# Shaping an antibody Fv against an ATP synthase delta/epsilon domain

The target is ATP synthase F1 complex delta/epsilon subunit N-terminal domain-containing protein.

Target sequence: MHLEIVTPEASLVSGEVESVTVPGANGPFQMLNNHAAIVSTLVKGEVKFLGNPSIAEGYENKLSKDKDGKWVMEINSGTVQMADNKIIVLAD

Starting Fv, numbered sequentially along each chain: VH: EVQLVESGGGVVQPGGSLRLSCVASGFTIRRSEINWVRQAPGKGLEWVAFVRYSEASKYYAESVRGRFTISRDDSKNTVFLQMDSLRPEDTAIYYCAKLSIFKLGDYASAALEHWGQGTLVTVSS VL: QSALTQPASVSGSPGQSITISCTGTSSDLERYITLSWYRQHPGEAPKAIIFDVSKRLSGISNRFSGSKFGNTASLTISGLQAEDEADYYCAASSLLTGSLFGGGTKVTVL

Predicted starting complex, target first:
């Protein structure tokens, strides 16, 4: 599935991923291929994704890797939409 | 108060160019999605393009892809629509509109909540 | 062409209720985050009146209500008044693909 993460500063992440976990208002939840269409609010927490998408030049230090090899990005709030195996995260 | 003001409309010949401006006040475009929506005379609304958050995050309707370019200048709180290779069917009132995202507990919804007054583009010989 | 279908016109007498339909395909409704409604008086810009199928924007009269059943959304105007004479558009919006408008419905108050 295709992930795009956009902040006011940049389109930080763009490319193919196997999984995405986002900090939903009722706790973290994971999105995989063929997930039903959703739109959710995001709270302060971590966006995690597995894969090797493109990361905006000069912003690589905004991301880290966890023990499972997933990319990790901290956000203060946001919105996520998933449809047609595409995910957009608008992050603050 | 949120306001959007379009300018730059006019009369051009087919194949000509125009640049529309949308000046925002009462909010910062840096944290917003700004859309262009057009309305041909006597016709309905047609979404044209949007830009949001980052200038790299831009999307176009197929009918204008490759001819129109949306951009923004955060220091002037202004969104632009550069329209090239104009055709008679591009004749319309062009509105800019802000998409608002409404947080509703655990989910979100959206609508084009704020609209400018529009600017008229006429493409004719 | 249009993925959201609306009747071209609907009319009613003052005090009556009218309903405007907006029909899409299930794939179109899956791609969009919500269905919203816009009113446009002659010579004016569109104004958002309903978001998330049924929620009124601030300042919108409770005479306006929205609903959805299957692939059809409906806008109902109760207690029809002269100022309700306008064009009405449904729209589906997406953070992934932008917005898709219906063809519009002219409401005439008799």

Every structure and binding outcome here is computed, not measured.

## The heavy CDR3 loop

Q: What does heavy Y107->S do?

A: The variant is predicted to bind better and becomes the parent. Tyrosine only grazes target V39, S40 and T41, whereas serine hydrogen-bonds to the V39 backbone. A small polar group seems to suit this strand, although heavy A108 loses its backbone bond there and heavy R30 its salt bridge to target E9.

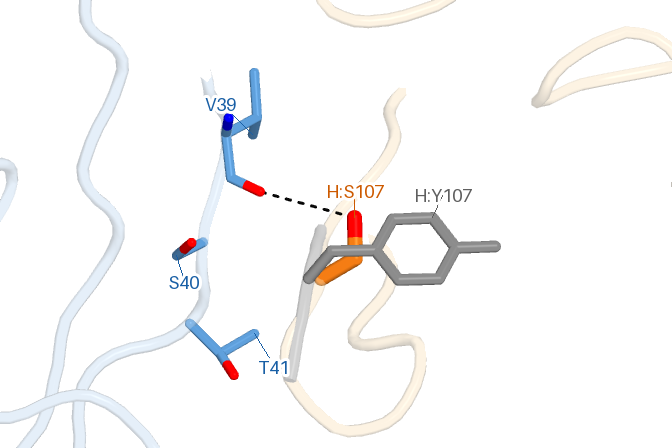
Heavy Y107->S beside target V39, S40 and T41, with the old side chain gray, the new one orange and target residues blue. Each close-up shows one of several predicted models, with close polar atoms joined by dashes; a bond that most other predictions lack is treated as absent in the text.

Q: How does heavy G105->P fare?

A: It is predicted to stabilize the complex and is kept. The contacts do not explain why: a faint touch shifts from target T41 to A25, and heavy D106 loses a backbone bond to target T41. Proline may help by stiffening the loop.

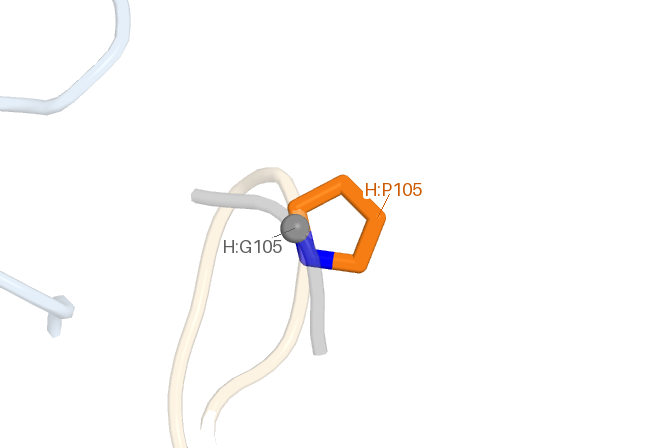
Heavy G105->P, with no target residue near enough to draw.

Q: What about heavy L104->K/D106->N?

A: The pair is predicted to weaken binding greatly and is dropped. Heavy 106 trades its hydrogen bond to target N26 for a backbone bond to target S77, while the lysine merely brushes target S77 and D92. Heavy S107 also loses its bond to target V39. Neither swap can be blamed alone.

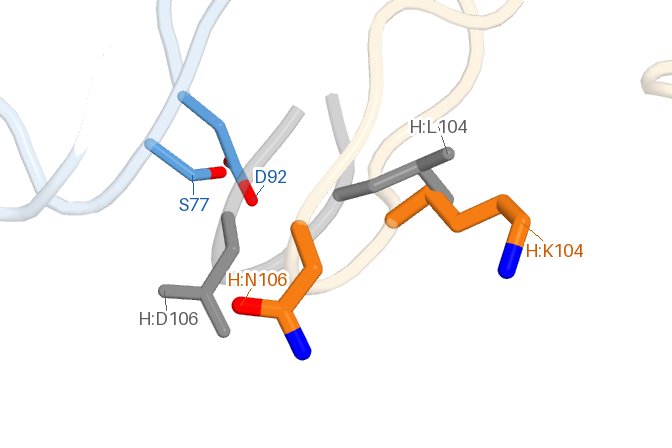
Heavy L104->K/D106->N near target S77 and D92, with the parent laid onto the new pose.

## The heavy loops and light CDR3

Q: What follows from heavy Y53->Q/light L95->F?

A: Predicted binding is much worse, so the parent stays. Heavy Y53 rests against target V6, T7, P8 and L90; with glutamine, the pose changes and this position meets target S11 and S14. Light F95 keeps the backbone bond to target Q81 but shifts its packing from Q81 to I88.

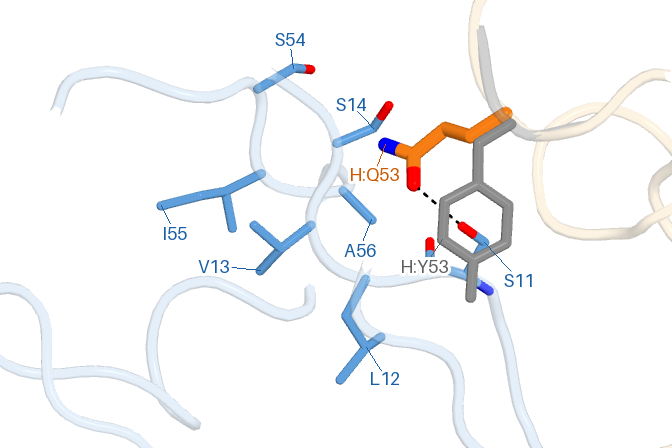
Heavy Y53->Q near target S11 to S14, with the parent laid onto the new pose.

Q: And heavy R30->I/light L95->Y?

A: This variant is predicted to destabilize the complex severely and is discarded. The pose changes, heavy I30 has no lasting contact, and light Y95 leans on target I88 and L90. An aromatic ring may fit poorly at light 95, but neither ring is tested alone.

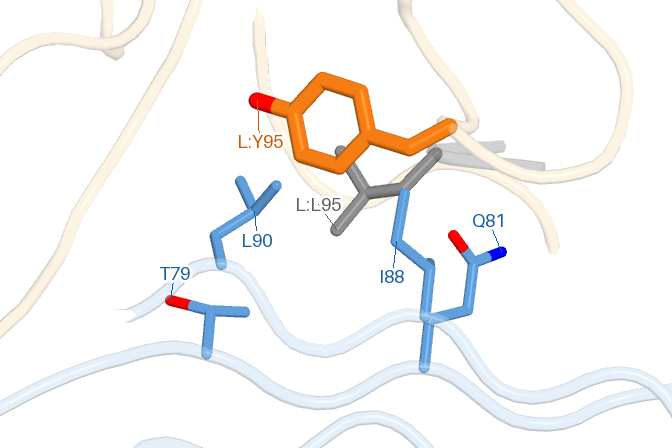
Light L95->Y among target T79, Q81, I88 and L90.

Q: What does heavy R30->M do?

A: Predicted binding is about the same, and the parent is retained. Methionine lies against target P8, where arginine only skims P8 and E9. The positive charge appears dispensable here.

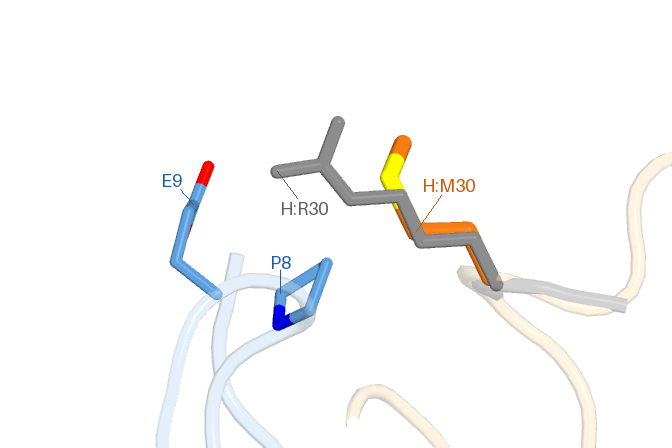
Heavy R30->M beside target P8 and E9.

Q: How does heavy D106->Y compare?

A: It is predicted to bind far worse and is set aside. The hydrogen bond to target N26 disappears, and in an altered pose tyrosine hardly reaches target T41 and S77. The ring may be too bulky for this part of the loop.

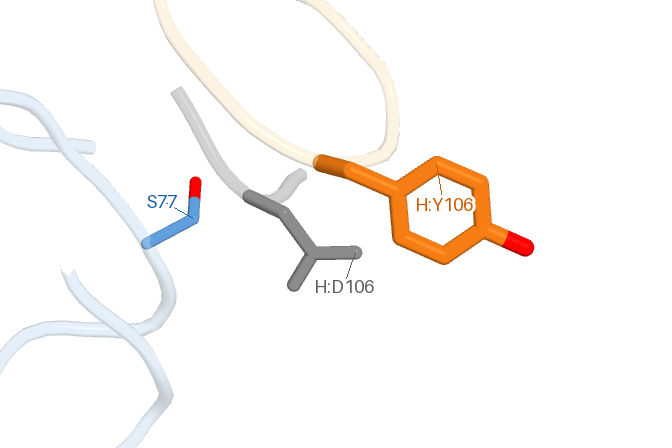
Heavy D106->Y near target S77, with the parent laid onto the new pose.

Q: What happens with heavy K103->Y?

A: The swap is predicted to weaken binding sharply, so lysine stays. Tyrosine still contacts target T41 and adds a hydrogen bond to T79, but heavy S107 loses its bonds to target V39 and T41. The local gain probably costs the loop its fit along the strand.

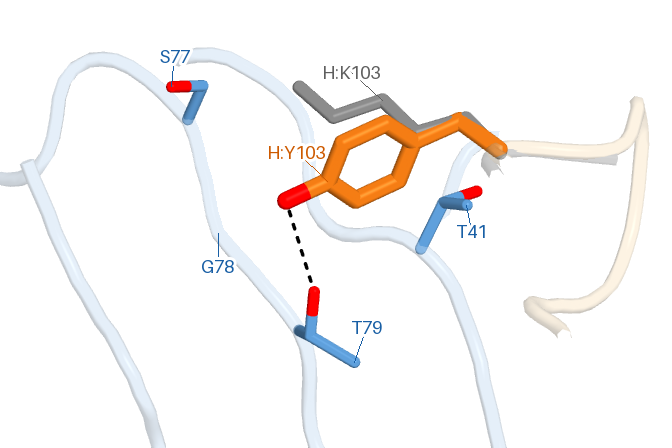
Heavy K103->Y beside target T41, S77, G78 and T79.

Q: What about heavy Y53->F/A108->S?

A: A much less stable complex is predicted, and both swaps are dropped. The Fv sits differently, with phenylalanine against target S11 to S14 and A56, away from the P8 patch. Heavy 108 moves from near target V39 to L90. The missing tyrosine hydroxyl could matter, but this pair cannot isolate it.

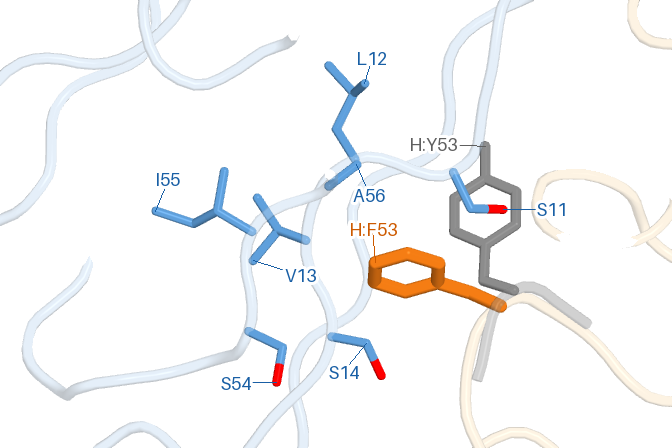
Heavy Y53->F near target S11 to S14 and A56, with the parent laid onto the new pose.

Q: How does heavy S107->Y/light L96->Q fare?

A: It is predicted to bind worse and is not kept. Restoring tyrosine removes the serine's bonds to target V39 and T41. Glutamine bonds to the target K86 backbone but gives up leucine's contact with target Q81 and A83. The result fits the earlier preference for serine, though glutamine may contribute.

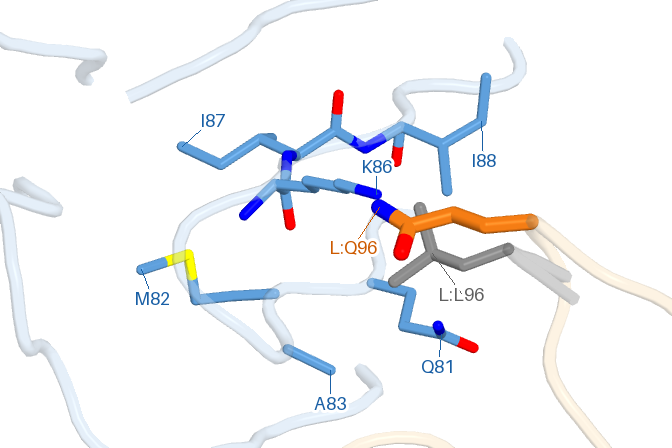
Light L96->Q among target Q81, A83, K86 and I88.

## The CDR3 loops and their neighbors

Q: What comes of heavy D106->P/light I33->P?

A: Together they are predicted to strengthen binding, making this the new parent. Heavy P106 nestles against target N26 and bonds backbone to backbone with target T41; light P33 keeps isoleucine's contacts with target V39 and Q81. Heavy A108 regains its backbone bond to target V39, though heavy R31 loses its salt bridge to target D92. A stiffer heavy loop may pair better with the strand, but the credit belongs to the pair.

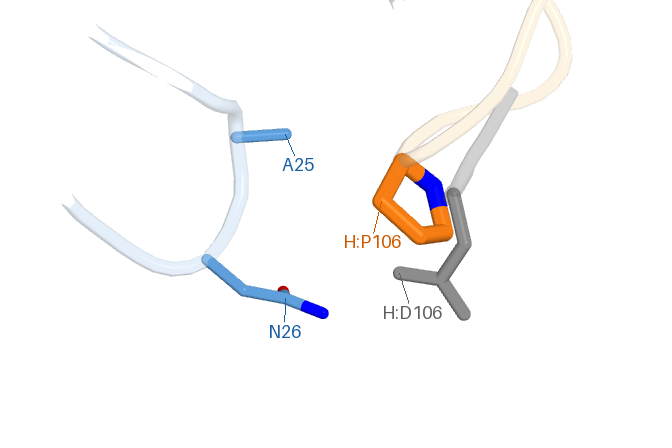
Heavy D106->P beside target A25 and N26.

Q: What does heavy Y53->W do?

A: It is predicted to destabilize the complex greatly, so tyrosine remains. In a changed pose, tryptophan lies over target S11 to S14 and S54 to A56. Every replacement tried here leaves the V6 to P8 patch, suggesting a specific fit for tyrosine that other aromatic rings do not reproduce.

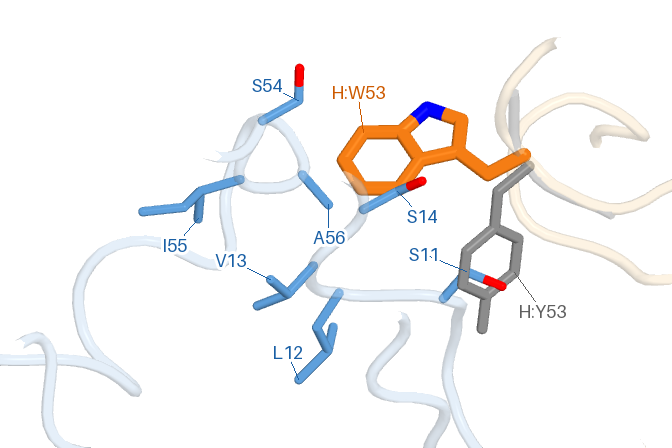
Heavy Y53->W near target S11 to S14 and S54 to A56, with the parent laid onto the new pose.

Q: And heavy A110->I/light L96->R?

A: Better binding is predicted, and both swaps carry forward. The direct contacts offer little explanation: heavy 110 has no persistent target contact before or after, and arginine loses leucine's contact with target I88 while placing like charge beside target K86. The salt bridge from heavy R31 to target D92 returns, which may help.

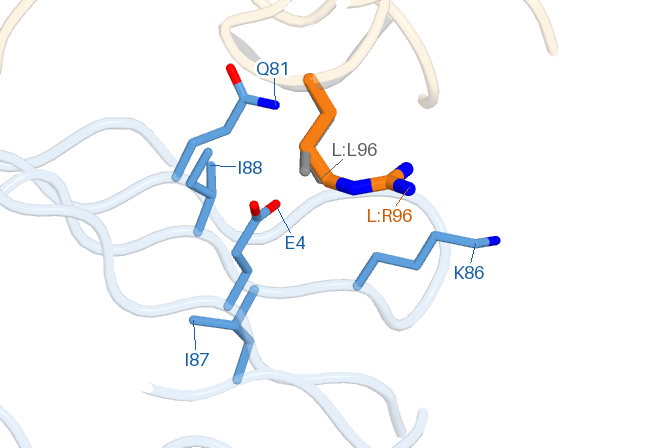
Light L96->R among target E4, Q81, K86 and I88.

Q: What happens with heavy S109->P/light R96->V?

A: The variant is predicted to bind much worse and is discarded. Valine removes the like-charge pairing and contacts target Q81, K86 and I88. However, heavy I101, P106 and S107 lose contacts with target T79, N26 and T41, respectively. Proline at heavy 109 may distort the loop, though its effect is not isolated.

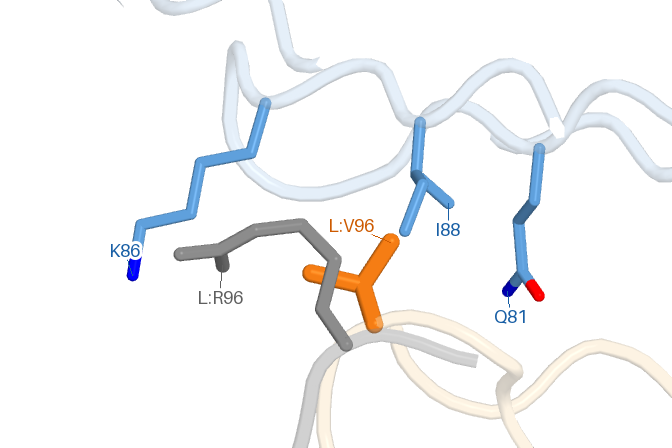
Light R96->V beside target Q81, K86 and I88.

## Heavy CDR2 and the CDR1 loops

Q: How does heavy S57->E compare?

A: It is predicted to weaken binding greatly, and serine stays. Serine sits at the edge of target E4 and V6; glutamate instead grazes target S11, and heavy S54 loses contact with target A10. Repulsion from target E4 is a plausible cause.

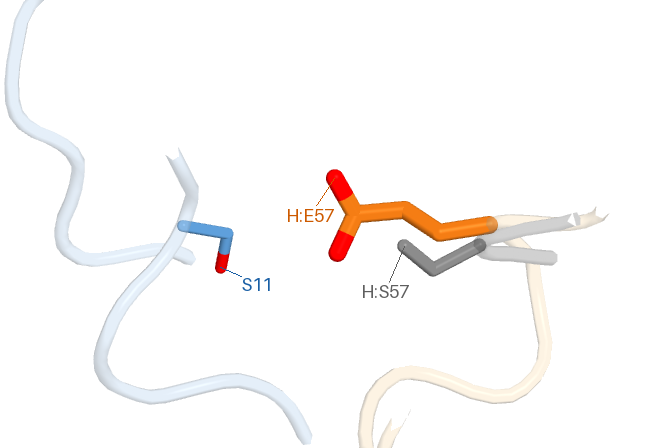
Heavy S57->E near target S11, with the parent laid onto the new pose.

Q: What about light R31->H?

A: Predicted binding is essentially unchanged, so the parent stands. Both side chains lie against target D84, and histidine adds a hydrogen bond to it. Either seems an adequate partner for this acidic residue.

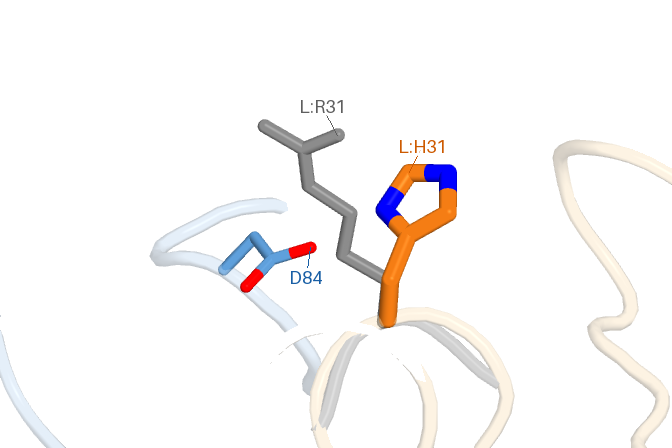
Light R31->H beside target D84.

Q: What does heavy R31->Y do?

A: Far worse binding is predicted, and the swap is rejected. Arginine contacts target P8 and forms a salt bridge with target D92, which neutral tyrosine cannot do. The variant cannot be placed reliably on the target, so the lost charge is only a possible explanation.

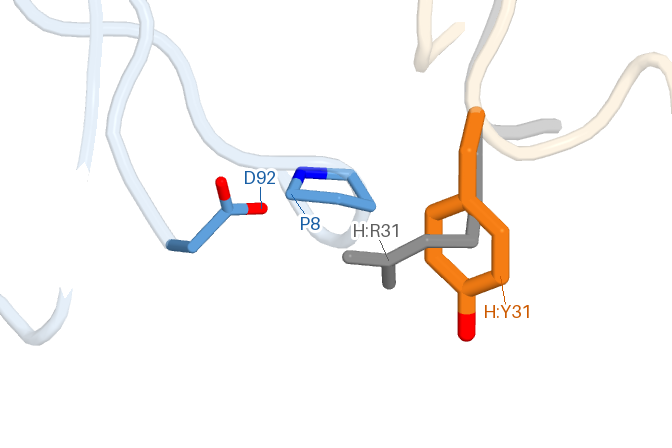
Heavy R31->Y near target P8 and D92, with the variant laid onto the parent's pose.

## The whole interface

The best design carries heavy G105->P/D106->P/Y107->S/A110->I and light I33->P/L96->R. It is predicted to bind far better than the starting Fv, with a confidently modelled interface.

Final sequence: VH: EVQLVESGGGVVQPGGSLRLSCVASGFTIRRSEINWVRQAPGKGLEWVAFVRYSEASKYYAESVRGRFTISRDDSKNTVFLQMDSLRPEDTAIYYCAKLSIFKLPPSASIALEHWGQGTLVTVSS VL: QSALTQPASVSGSPGQSITISCTGTSSDLERYPTLSWYRQHPGEAPKAIIFDVSKRLSGISNRFSGSKFGNTASLTISGLQAEDEADYYCAASSLRTGSLFGGGTKVTVL

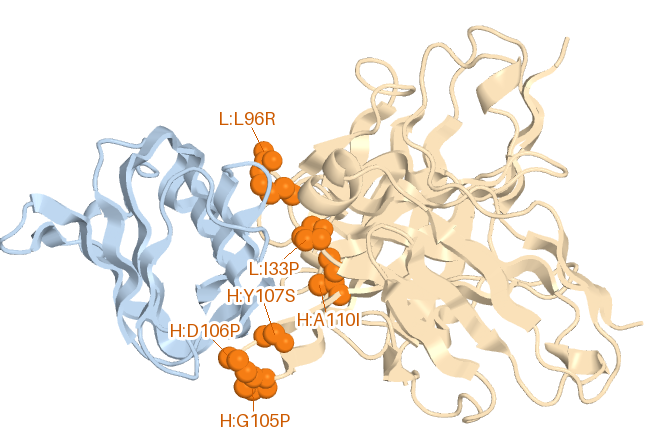
The final complex, with the target pale blue, the binder pale orange and side chains that differ from the start as orange spheres.

The predictions favor a heavy CDR3 whose backbone pairs with target V39 to T41, with prolines at heavy 105 and 106, small residues at 107 and 108, and lysine at 103. Around target P8, they favor heavy Y53 for packing and heavy R31 for a positive charge near target D92. Light S94 and L95 hydrogen-bond to target Q81, and the aliphatic leucine also covers target L90. Heavy 30 tolerates methionine, and light 31 histidine.

They disfavor replacing heavy Y53, putting tyrosine at heavy 31, 103, 106 or 107, and placing glutamate at heavy 57 near target E4. Aromatic rings at light 95 and proline at heavy 109 also look risky, on the evidence of paired swaps only.